Q: What is the target?

A: An HRDC domain-containing protein from Pseudomonadota, possibly just one domain of it.

Q: The target sequence is MSRRQAGHFDDPDSERLWEALRSCRRRIAEEQGVPPYVIFHDTTLMAMVEARPRSLSEMSGISGVGARKLELYGGEFIAAIAEHEIGYEDPP
The starting minibinder is MAEEAQREAFREYMRAERMIESGSGDREALRILRRLRRKYKNMKGISRSNRVAFLLLIRLAIRRIREQQQ

Co-folded model of the target and the binder:
Amino acid sequence: MSRRQAGHFDDPDSERLWEALRSCRRRIAEEQGVPPYVIFHDTTLMAMVEARPRSLSEMSGISGVGARKLELYGGEFIAAIAEHEIGYEDPP
Amino acid sequence: MAEEAQREAFREYMRAERMIESGSGDREALRILRRLRRKYKNMKGISRSNRVAFLLLIRLAIRRIREQQQ
């Protein structure tokens, strides 16, 4: 195994999504002037990679996503996931 | 952060999402989503990233409705 890494995935597609979600979190955190964990913890983002919610309703079922965080940030993370699944699968 | 307008838009979006999931309110969901798209394009006091993300979310929901109708 080889590399260290917090919450990484072996599957390349999941690793790309993981990186996208962390980038999304970082962007929001910078805009609001808070540490990234205030937005979502790593474990919550990893759960999003596993579940791949496509709607706010589905995201609400993920551990670590409470009603307030869903309202505040859920849309941006659903959009990031959807963008990964649909818009950027450009042909090799 | 979200102001009153963002909270209202969130509620309307969630309502449209439920209509899509039920399959019985697609026409009304589509009307809600189109209205939200216009509102979010002109909404003041939101970050650029939030605007772009929510507009994309709305567009994808509209696409889902159209795909279900085919």
Where do they meet?

A: The binder's first and third helices cover a mostly helical patch, including target residues R54 to S57 and L70 to E83. All structures and binding effects here are computed, not measured.

Q: Do N to R at position 50 and L to V at position 56 mature affinity?

A: Yes, predicted affinity rises, making this the current lead. In the third helix, N50 hydrogen-bonds through its backbone to target E76, whereas the longer R50 bonds to the backbone of target E71 and L72. Binder residue 56 shifts its packing from target E83 to A79. Either swap could be responsible.

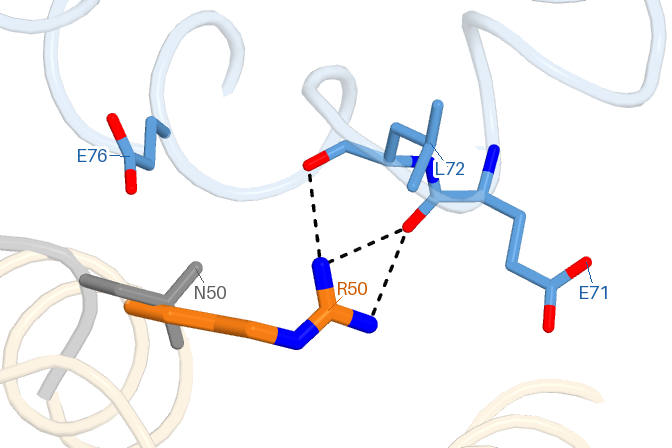
N to R at position 50 beside target E71, L72 and E76, with the old side chain gray, the new orange and target residues blue. Here and below, any dashes link polar atoms that lie close in one sampled model; only those that persist from model to model count as bonds in the text.

Q: Are R to F at position 50 and R to H at position 64 an improvement?

A: No, a large predicted step backward, with no reliable docked arrangement. Phenylalanine cannot donate R50's hydrogen bonds, a likelier cause than replacing R64, which only grazes target R54 and S55.

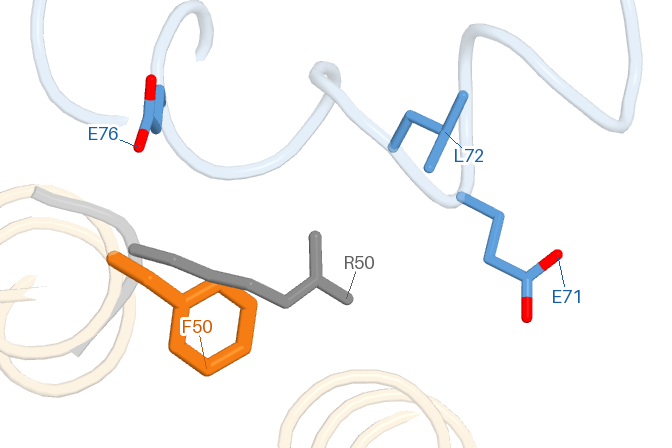
R to F at position 50, with target E71, L72 and E76.

Q: Does Y to H at position 13 gain or lose affinity?

A: It gains predicted affinity and is kept. Both rings pack from the first helix against target L56. Nearby, binder R7 gains a salt bridge to target E71, though it also nears the like-charged target R68, and binder M14 reaches target L70. The smaller ring may let this helix settle better.

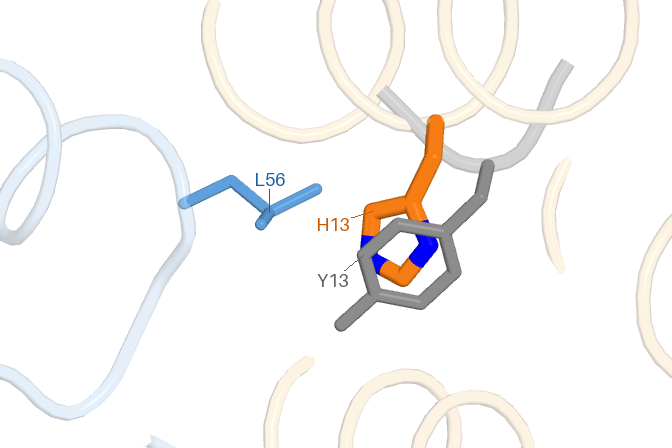
Y to H at position 13, with target L56.

Q: Is binding diminished by S to G at position 49?

A: Yes, in the prediction. The binder's S49 hydrogen-bonds to target R27 and E76. Glycine, lacking the hydroxyl, only brushes E76.

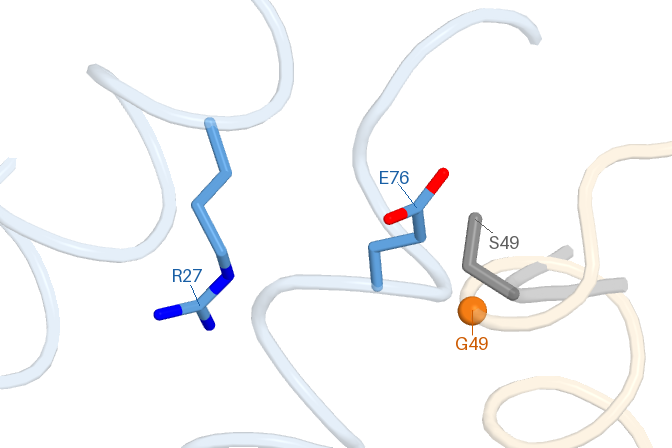
S to G at position 49, with target R27 and E76.

Q: Would R to D at position 7 with E to Q at position 21 mature affinity?

A: No, predicted affinity erodes sharply. Aspartate replaces the salt bridge to target E71 with a like-charge approach, and Q21 loses E21's hydrogen bond to target S57. Both probably hurt.

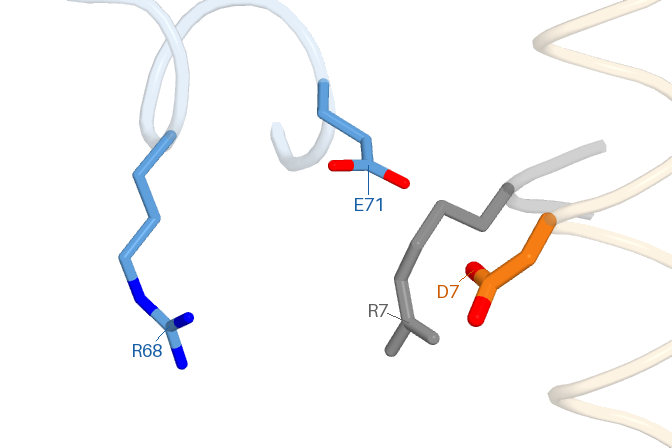
R to D at position 7, with target R68 and E71.

Q: Do R to D at position 50 and A to Q at position 53 improve on the current lead?

A: No, they are predicted to be far worse. Q53 adds hydrogen bonds to target E76, where A53 simply packs, but D50 loses the backbone bonds and neighboring contacts disappear. An acid probably suits this acidic patch poorly.

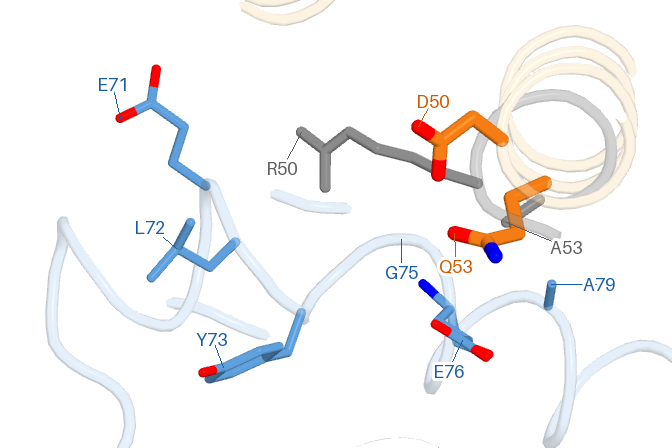
A to Q at position 53 and R to D at position 50, with target E71 to Y73, G75, E76 and A79.

Q: Is affinity gained or lost with E to V at position 17 and R to N at position 59?

A: Much is lost in the model, which finds no dependable placement. The binder's E17 hydrogen-bonds to target S57 and the backbone of L56 and S57, which valine cannot do. R59 has no stable contact, so suspicion falls on position 17.

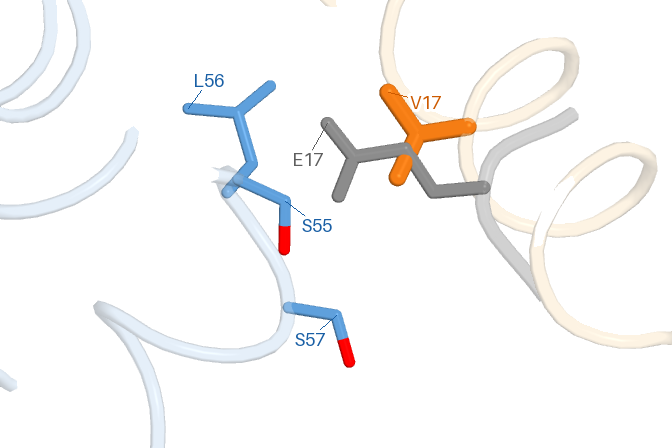
E to V at position 17, with target S55, L56 and S57.

Q: Do F to E at position 54 and R to L at position 63 diminish binding?

A: Yes, greatly, by prediction. The binder's F54 rests on target G75 and R63 skims target I86; neither replacement holds a contact. Binder E17 also loses its backbone bonds. A charge near this nonpolar surface may be disruptive.

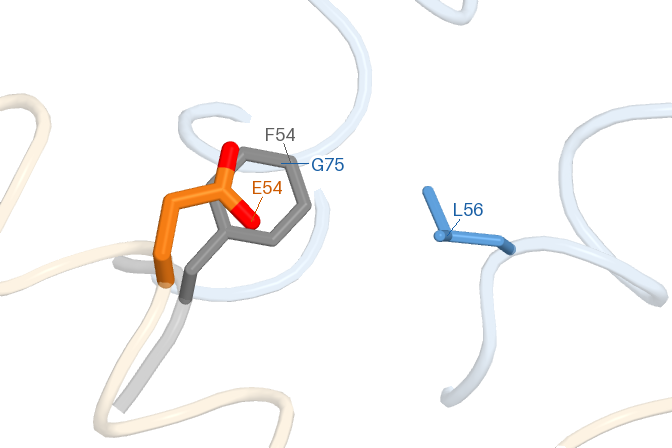
F to E at position 54, with target L56 and G75.

Q: Is A to G at position 53 affinity-maturing?

A: No, computed affinity drops steeply. Alanine's methyl packs against target E76, while glycine hardly meets the surface, and binder L57 loses target A79. Glycine may also loosen the helix.

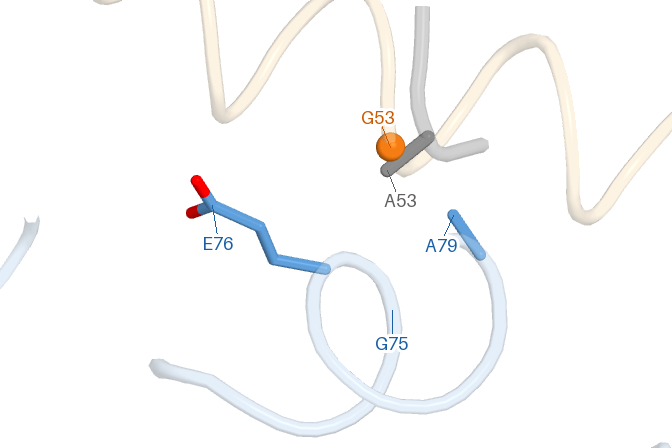
A to G at position 53, with target G75, E76 and A79.

Q: Are A to E at position 53 and R to Q at position 63 an improvement?

A: No, a major predicted setback. E53 packs on target G75 and E76 and bonds to E76's backbone, but puts acid beside acid, and binder S49 loses its bond to E76. Position 63 remains marginal, so repulsion is the likelier explanation.

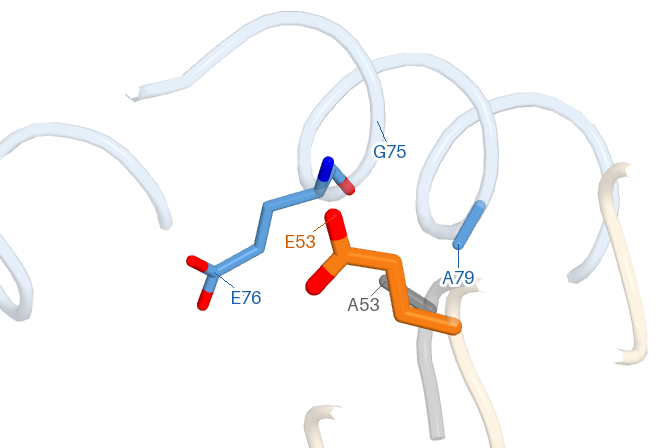
A to E at position 53, with target G75, E76 and A79.

Q: Does F to L at position 10 gain or lose affinity?

A: It loses a great deal of predicted affinity. The binder's ring spans target L56, L70 and E71, and leucine misses L70. Binder R50 trades its bond to target E71's backbone for a salt bridge with E76, apparently without compensating.

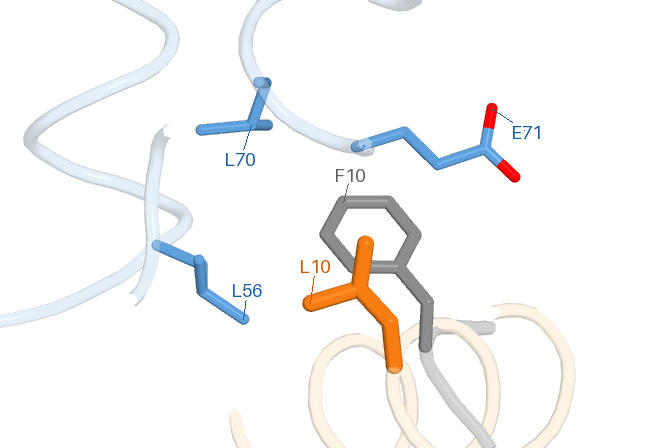
F to L at position 10, with target L56, L70 and E71.

Q: Is binding diminished by V to R at position 52 and Q to R at position 68?

A: No, predicted binding is enhanced, and both swaps carry forward. V52 has no lasting contact, whereas R52 forms a salt bridge with target E83. That plausibly explains the gain, since binder position 68 makes no stable contact either way.

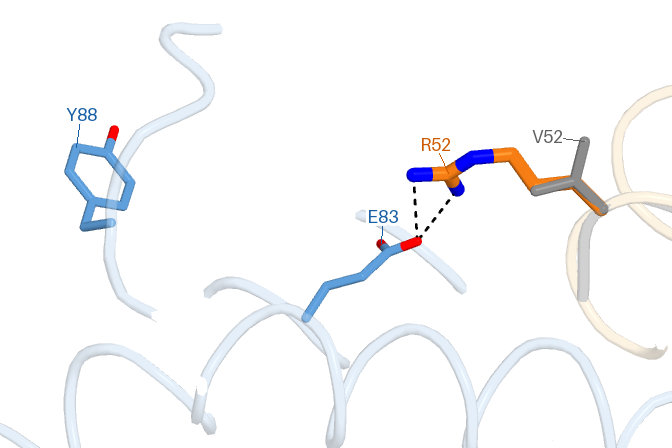
V to R at position 52, with target E83 and Y88.

Q: Do R to V at position 50 and A to V at position 53 mature affinity?

A: No, modelled affinity erodes. V50 gives up arginine's backbone bonds. V53 adds packing on target G75, but binder F54 loses its contact there, perhaps through crowding.

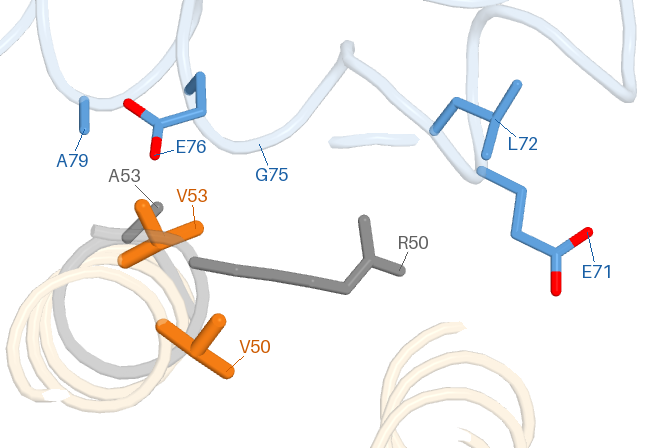
A to V at position 53 and R to V at position 50, with target E71, L72, G75, E76 and A79.

Q: Do E to L at position 17 and L to V at position 60 beat the current lead?

A: No, they fall far behind in the prediction, with no trustworthy binding arrangement. Leucine cannot supply E17's hydrogen bonds, and shortening binder L60 may weaken its packing on target R54 and A82.

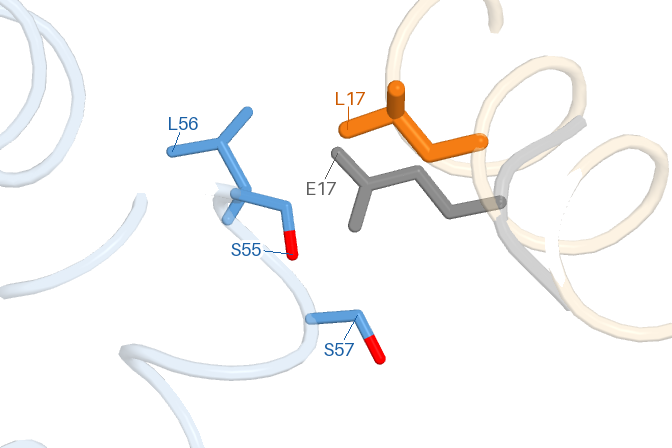
E to L at position 17, with target S55, L56 and S57.

Q: Do M to Q at position 14 and L to S at position 60 gain or lose affinity?

A: They lose heavily in the model. Q14 keeps target L56 but loses L70, and S60 abandons target R54 and A82. Both positions seem to favor nonpolar bulk, though their effects are not separated.

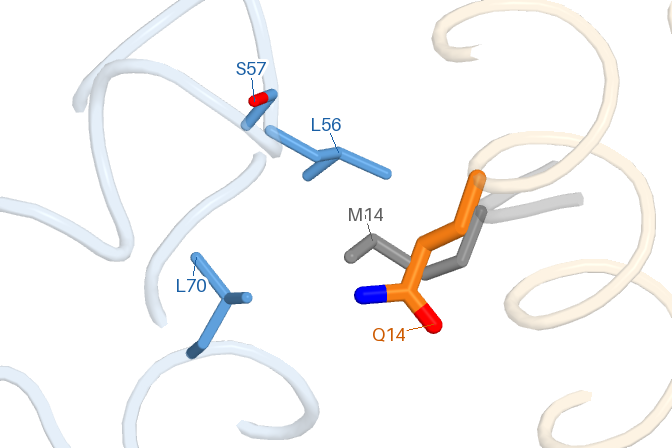
M to Q at position 14, with target L56, S57 and L70.

Q: Is binding diminished by M to L at position 19 and F to A at position 54?

A: No, it is predicted to strengthen, and this becomes the current lead. Position 19 holds no target contact before or after, and A54 gives up the packing on target G75. Binder R50 also loses target E71, and binder L57 loses target A79. The contacts do not explain this gain.

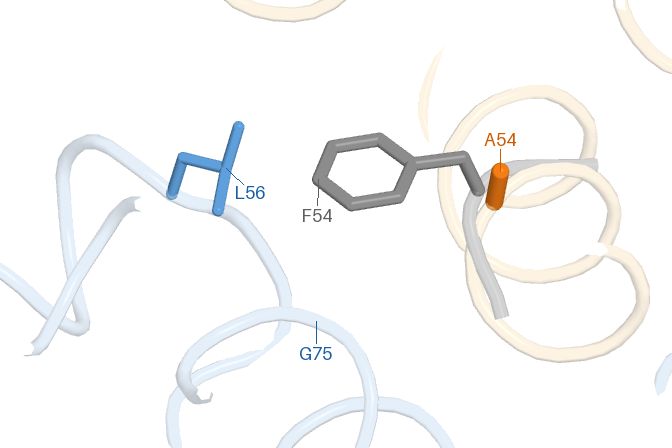
F to A at position 54, with target L56 and G75.

Q: Would E to Y at position 17 mature affinity?

A: No, predicted affinity falls sharply. Tyrosine still packs on target S55 and L56 but loses the backbone hydrogen bonds, and binder L60 slips off target R54. As with valine and leucine, the missing carboxylate probably matters.

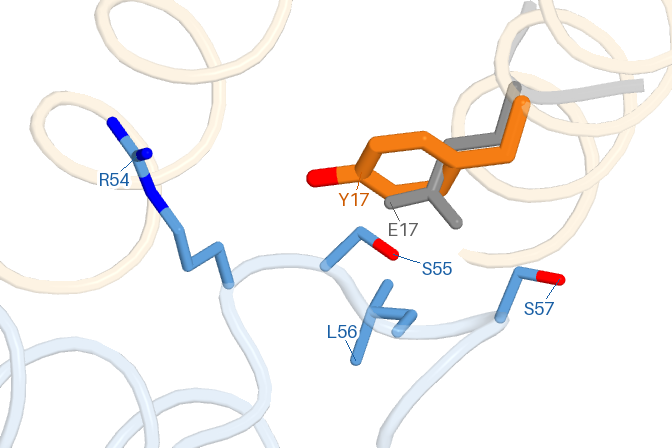
E to Y at position 17, with target S55, L56 and S57.

Q: Which design is best overall?

A: The variant with H13, L19, R50, R52, A54, V56 and R68, predicted to bind far better than the start, with a confident interface.
Its sequence is MAEEAQREAFREHMRAERLIESGSGDREALRILRRLRRKYKNMKGISRSRRRAALVLIRLAIRRIRERQQ

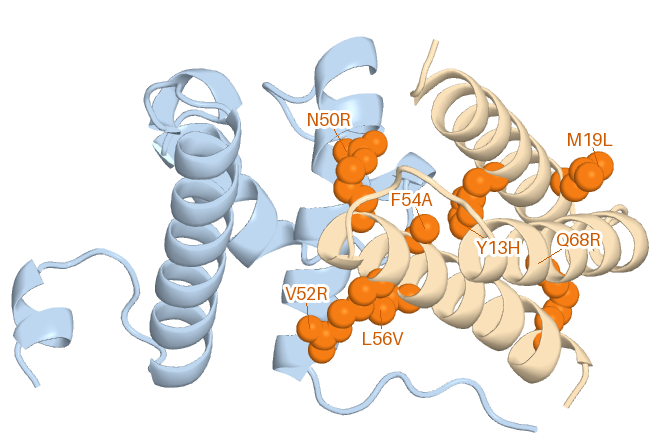
The final complex, with the target pale blue, the binder pale orange and changed side chains as orange spheres.

Q: What does this target want from a binder?

A: On the binder's first helix, the predictions favor glutamate at 17 to bond with the backbone of target L56 and S57, phenylalanine at 10 to span target L56 and L70, and histidine over tyrosine at 13. On the third, they favor serine at 49 and alanine at 53 against target E76.

Paired swaps suggest, less firmly, arginines at binder positions 7, 50 and 52 for target E71, the L72 backbone and E83, with nonpolar packing from binder M14 and L60. Position 54 needs no large ring. The predictions discourage acids facing target E71 or E76, glycine at binder 49 or 53, and trading E17's hydrogen bonds for packing alone.